Side-chain substitutions in a minibinder against an NYN domain protein

The target was an NYN domain-containing protein from Actinomycetes, and the sequence used may represent a single domain of it. The binding site comprised a helical surface with exposed nonpolar and aromatic side chains, the loop and strand that follow it, and a segment near the C terminus.

Target sequence: MTRKTCPNGAPPARGLRGRTLYLVDIENMVGNSAPTCSEVTQAERRIHAAVPPCAGDHTVVAASHHNALAMIYGWTGTAQRKMRSGIDGADLALLEAVTDISWIAERYRRVVVASGDHAFTFAVASLRTAGVEVIVIRPDVGLSSALRRAAGPNVVALGSRIPSNVINLFTHTKDAA

Starting 65-residue binder: MKRYGYERPDGSHLLETIEDGIVNVTHLDKDGLVQYDLEKPEDKEKAQKMIDNFKKDAVQIFKQN

All structures described here, and every gain, loss or lack of change, were estimated by computation and not measured.

In the starting model, the binder laid its β-strands against the target. Binder H13, L15, T26, L28 and L33 covered a patch formed by target A68, L69, I72, Y73 and M83, while binder R3 and Q35 made hydrogen bonds to the target backbone. Binder I61 and F62 also rested on target Y73. Each candidate carried one substitution in the binder and was compared with the parent, meaning the best design up to that point.

The first candidate, R3V, was predicted to be strongly deleterious. In the parent, this first-strand arginine hydrogen-bonded to the backbone of target I72 and Y73 and packed on T76, although it lay near the like charge of target R81. With valine, no reliable binding pose emerged. A short nonpolar side chain cannot donate hydrogen bonds, and their loss probably outweighed any relief of charge repulsion.

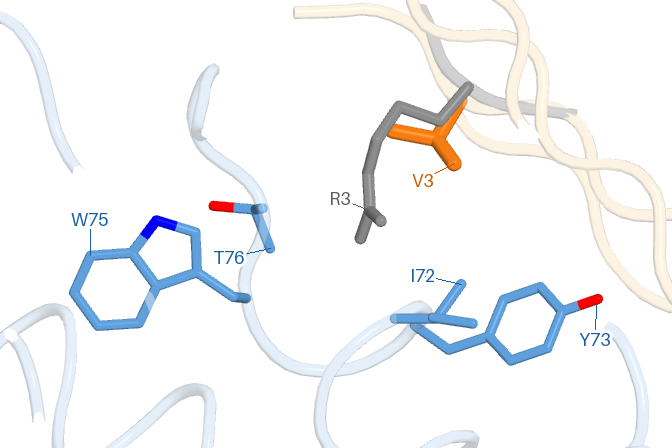
R3V, overlaid on the parent's pose, with the old side chain in gray, the new one in orange, and target I72, Y73, W75 and T76 in blue. In every panel, a dashed line is a polar contact in that particular model; only those that persist from model to model count as bonds in the text.

With K63E, the modelled interface improved. The lysine, in the fifth strand, had only grazed target H172, and the glutamate grazed H172 and T173. Binder Q64 gained a hydrogen bond to the backbone of target F170. The charge reversal may have helped the end of the binder settle against the target, but the glutamate itself made no firm contact. This candidate became the parent.

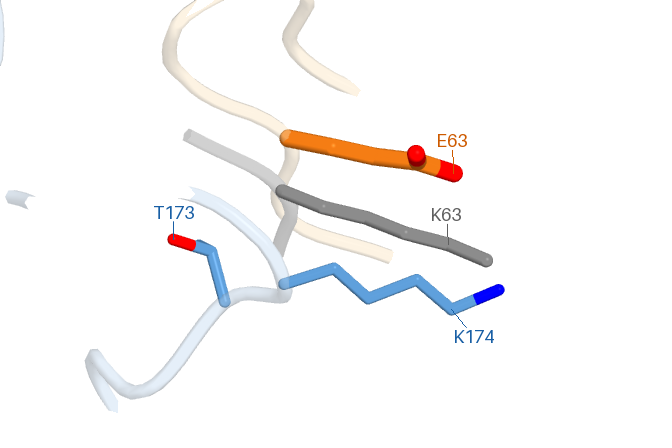
K63E beside target T173 and K174.

L15N reduced predicted binding. Both leucine and asparagine packed from the second strand against target I72 and Y73, but the Q64 hydrogen bond to target F170 disappeared. The likely cost was placing a polar amide against a largely nonpolar surface, where it would shed water with little compensation.

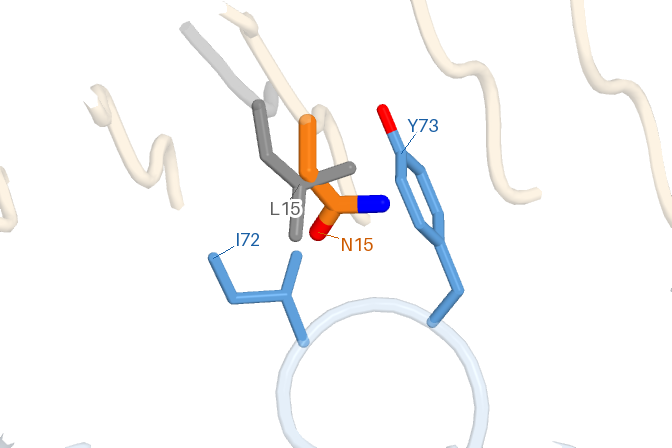
L15N with target I72 and Y73.

The substitution G32A was predicted to be beneficial. Glycine and alanine at this fourth-strand position both made only marginal contact with target M83, so the contacts did not explain the gain. Alanine restricts the backbone more than glycine and may have steadied the neighboring binder L33. The parent now carried K63E and G32A.

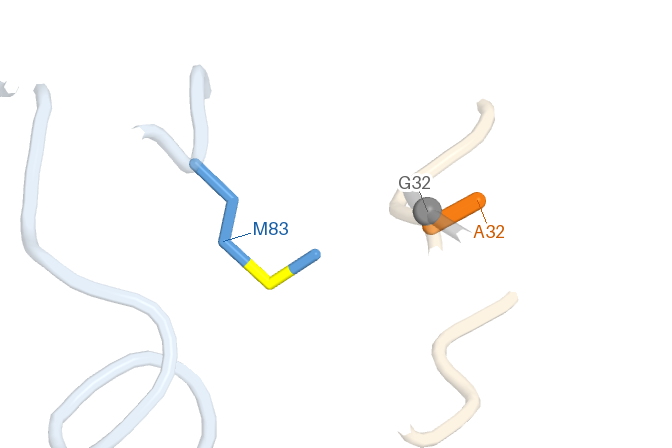
G32A near target M83.

The modelled interface deteriorated sharply with H13E. The second-strand histidine had packed on target L69 and Y73 and hydrogen-bonded to Y73, whereas the glutamate candidate could not be placed with confidence. Histidine offers a flat ring and a polar group together. Glutamate probably fared badly because it removed the ring and brought a charge to a hydrophobic patch.

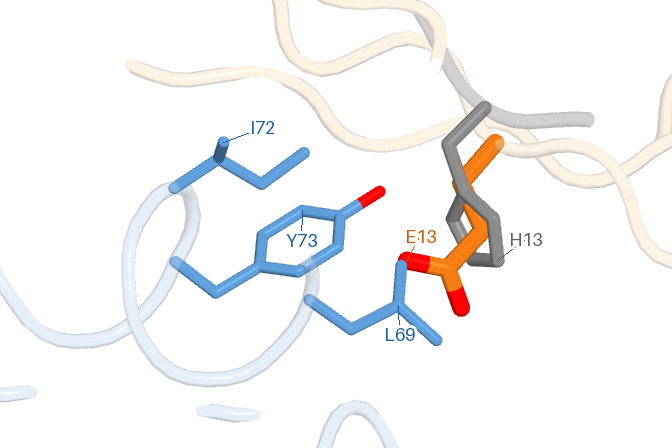
H13E, superimposed on the parent's pose, with target L69, I72 and Y73.

R3F greatly reduced predicted binding. The arginine had held the backbone of target I72 and Y73 and lain against T76, and phenylalanine, like valine, gave no dependable pose. Since neither a small nor a large hydrophobic residue could stand in, the position appeared to need arginine's hydrogen bond donors more than its bulk.

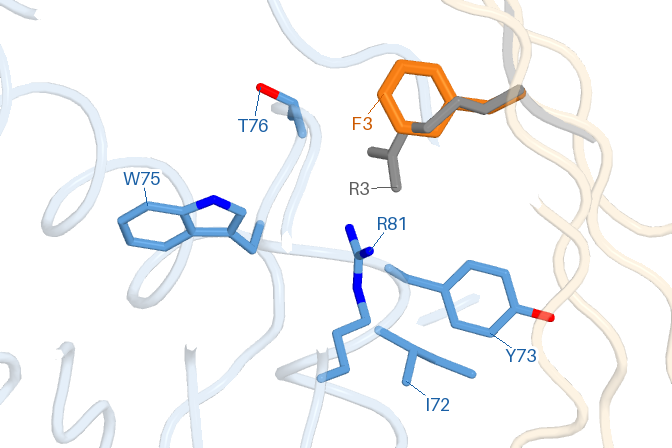
R3F, placed on the parent's pose, among target I72, Y73, W75, T76 and R81.

Predicted binding was essentially unchanged by I61Y. In the current parent, this fifth-strand isoleucine only brushed target Y73, K174, D175 and A176. Tyrosine packed on Y73, but binder R3 lost its hydrogen bond to the backbone of target I72. The two effects may have cancelled, and isoleucine was retained.

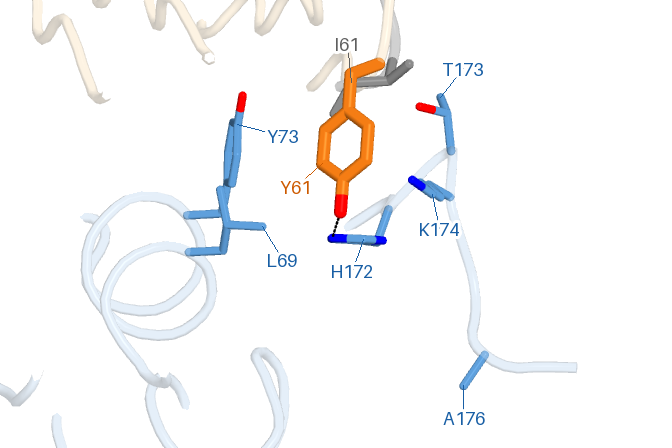
I61Y with target L69, Y73, H172, T173, K174 and A176.

At the same position, I61M was predicted to be deleterious. Methionine turned isoleucine's light touch on target Y73 into packing, and binder Q64 came to pack on target F170. These added contacts did not account for the decline. One possibility is that flexible methionine supported the strand less well than β-branched isoleucine.

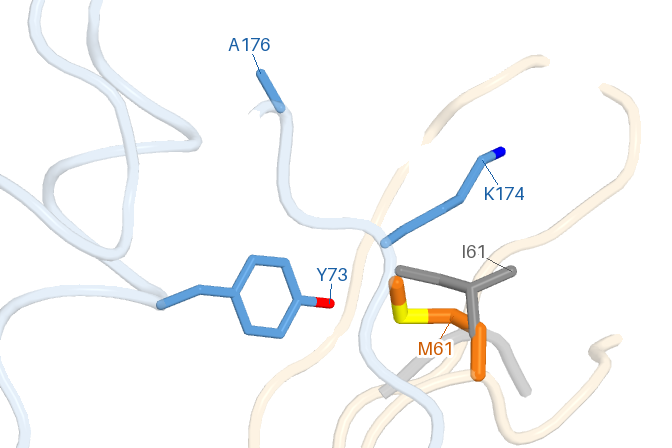
I61M alongside target Y73, K174 and A176.

K30R was predicted to be neutral. Lysine and arginine in this binder loop each just reached target H65, as might be expected of similarly charged residues at the rim of a site. Elsewhere, binder I61 formed a main-chain hydrogen bond with target K174 and binder Q64 packed on target F170, without a net benefit. The parent kept its lysine.

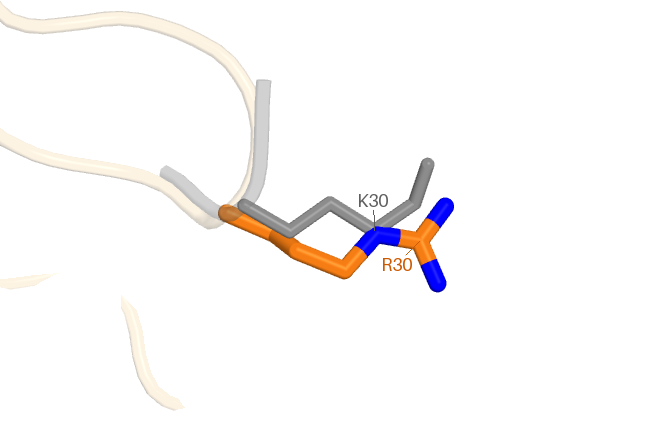
K30R, with no target residue near enough to be drawn.

With I61F, the modelled interface deteriorated. Isoleucine's glancing contacts with target Y73 and K174 to A176 gave way to no persistent contact at all. Phenylalanine differs from the tolerated tyrosine only by a hydroxyl group, so an aromatic ring alone was apparently not enough here.

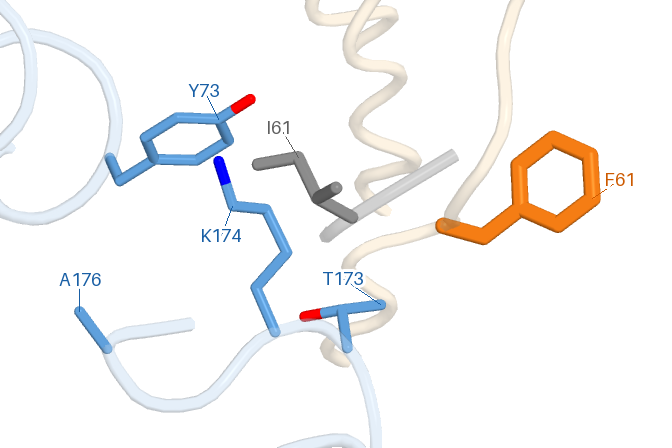
I61F with target Y73, T173, K174 and A176.

I61R also reduced predicted binding. Arginine skimmed target T173, D175 and A176, gave up isoleucine's slight contact with Y73, and formed no salt bridge with D175. A long charged side chain without a firm partner seemed a poor exchange for a compact nonpolar one.

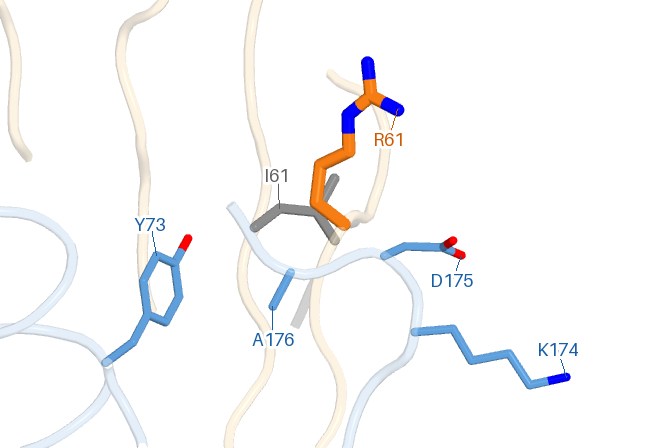
I61R near target Y73, K174, D175 and A176.

The substitution F62P left predicted binding about the same. The fifth-strand phenylalanine had packed on target Y73 and T173, whereas proline only grazed F170. Binder R3, I61 and E63 all gained packing on target F170, and R3 lost its hydrogen bond to target I72. This end of the interface seemed able to rearrange and offset the missing ring. Proline was not carried forward.

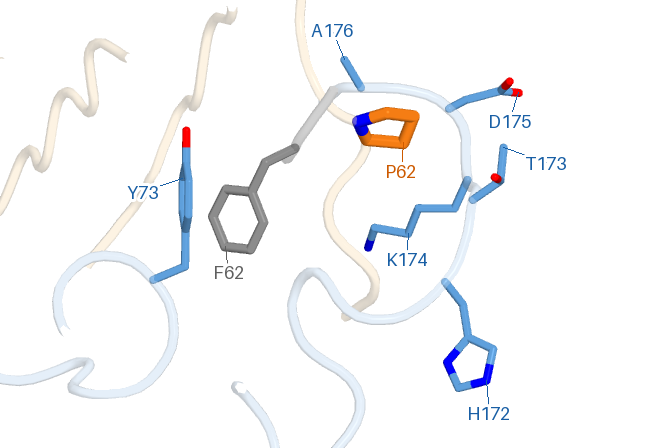
F62P with target Y73 and the segment from H172 to A176.

F62H was likewise predicted to be neutral. Histidine preserved phenylalanine's packing on target Y73, though not that on T173. Taken with the proline result, this suggested that position 62 tolerated quite different side chains. The parent was unchanged.

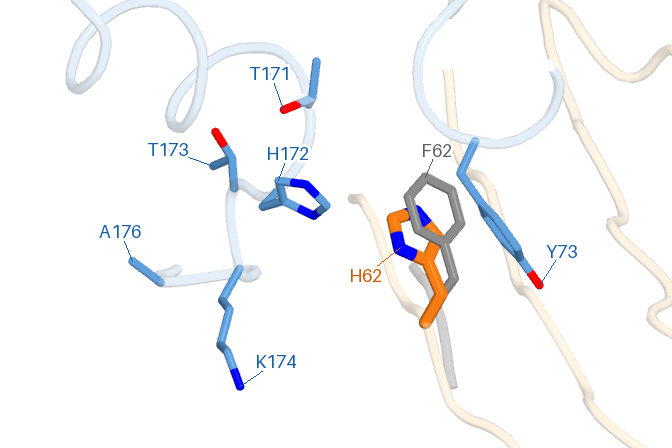
F62H beside target Y73, T171 to K174, and A176.

Predicted binding was reduced by A32L. Leucine, like alanine, scarcely met target M83, and a new contact between binder D31 and target H65 did not make up the difference. Alanine had now outperformed both glycine and leucine, which suggested a local preference for a small side chain, with no extra packing to be had from a larger one.

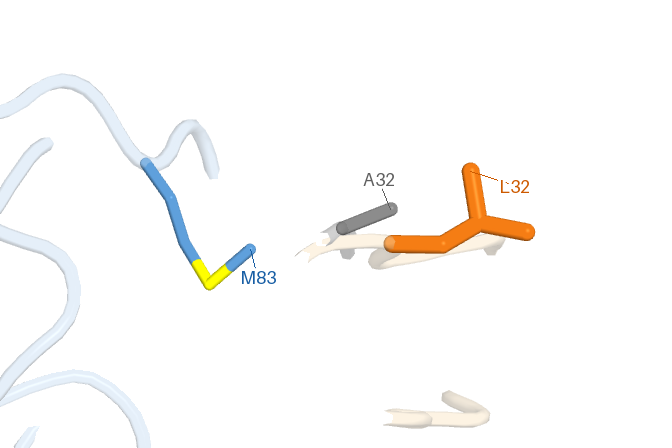
A32L next to target M83.

Q35L proved strongly deleterious in the predictions. The fourth-strand glutamine had hydrogen-bonded to the backbone of target A79 and R81 and packed on Q80 and R81. With leucine, the complex had no well-defined pose. Leucine is similar in size but lacks the amide, which can both donate and accept hydrogen bonds, so the exposed target backbone was probably left without a partner.

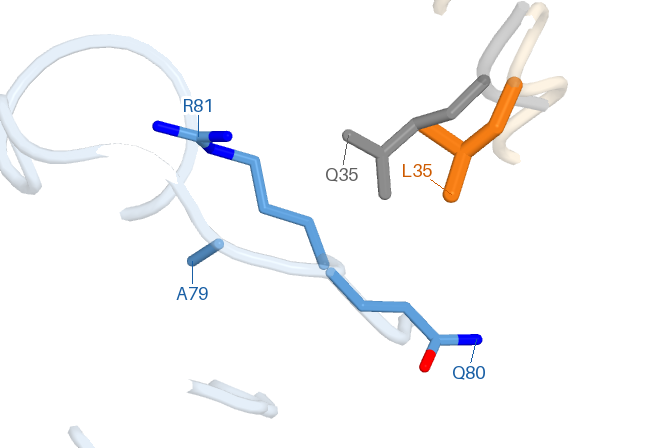
Q35L, overlaid on the parent's pose, with target A79, Q80 and R81.

The modelled interface deteriorated severely with I61E. Isoleucine had only lightly touched target Y73 and K174 to A176, yet glutamate yielded no trustworthy pose. A carboxylate may have been unwelcome near the Y73 ring and the acidic D175, although the contacts could not establish this. Evidently a residue with little direct contact could still be hard to replace.

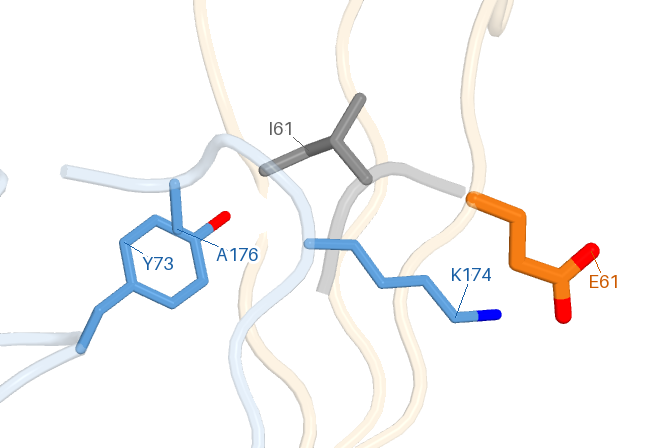
I61E, superimposed on the parent's pose, with target Y73, K174 and A176.

E63Q had no appreciable effect on predicted binding. Glutamate had brushed target H172 and T173, and glutamine made a hydrogen bond to K174. Because the uncharged amide served about as well, the earlier gain from K63E may have owed more to removing lysine than to adding a negative charge. Glutamate stayed in the parent.

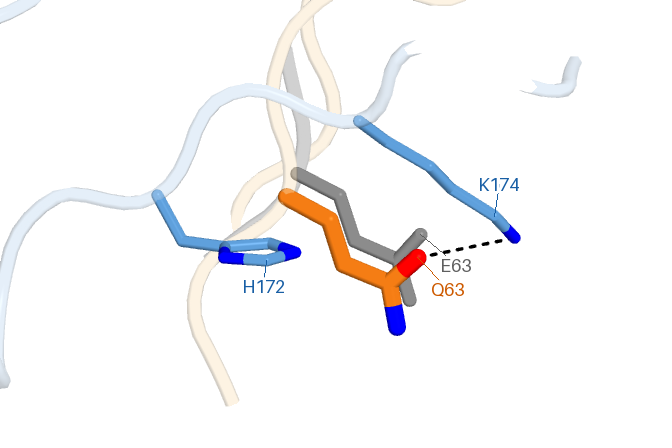
E63Q with target H172 and K174.

T17E improved predicted binding markedly. The second-strand threonine had made no lasting contact with the target, whereas glutamate formed a salt bridge with target R81. Binder T26 also gained a hydrogen bond to R81. The longer, acidic side chain probably helped both by pairing with this arginine and by offsetting its repulsion of the nearby binder R3. The substitution was kept.

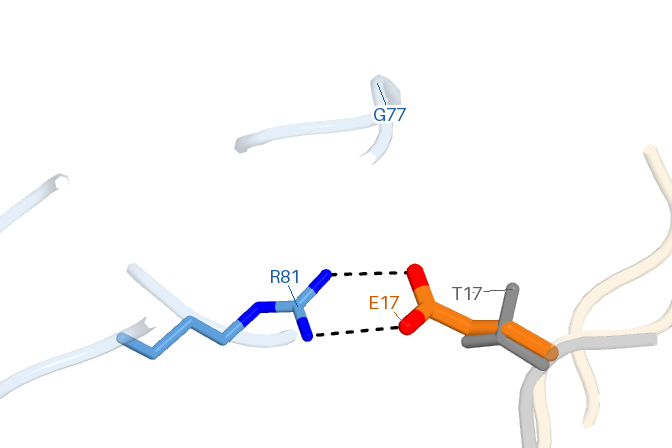
T17E with target G77 and R81.

The best design therefore combined T17E, G32A and K63E. Its interface was modelled with confidence, and its predicted binding was far better than that of the starting design.

Final binder sequence: MKRYGYERPDGSHLLEEIEDGIVNVTHLDKDALVQYDLEKPEDKEKAQKMIDNFKKDAVQIFEQN

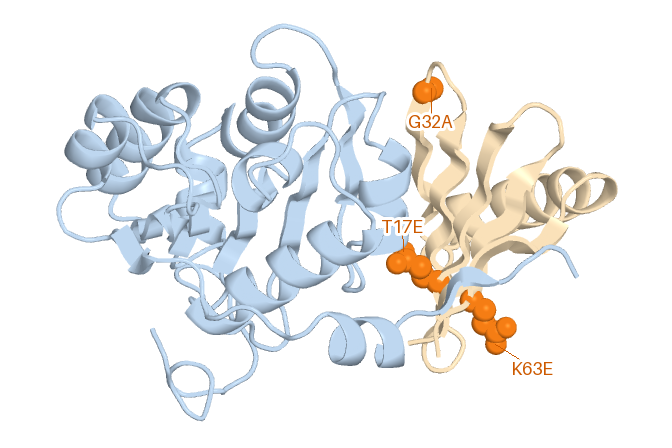
The whole final complex, with the target in pale blue, the binder in pale orange, and the side chains that differ from the start as orange spheres.

For this target, the predictions favor nonpolar cover for the helical patch, combined with well-placed polar groups. Binder H13 supplies a hydrogen-bonding ring against target L69 and Y73, and L15 supplies hydrophobic packing on I72 and Y73. Binder L28 and L33 extend the cover toward target M83, although neither was varied. Arginine at position 3 and glutamine at position 35 engage the target backbone, and glutamate at position 17 pairs with target R81.

At the margins, the predictions favor alanine at position 32, isoleucine or tyrosine at 61, and glutamate or glutamine at 63, while positions 30 and 62 tolerated the replacements tried. They weigh against hydrophobic replacements at 3 and 35, an acid at 13, a polar amide at 15, leucine at 32, and methionine, phenylalanine or a charged residue at 61.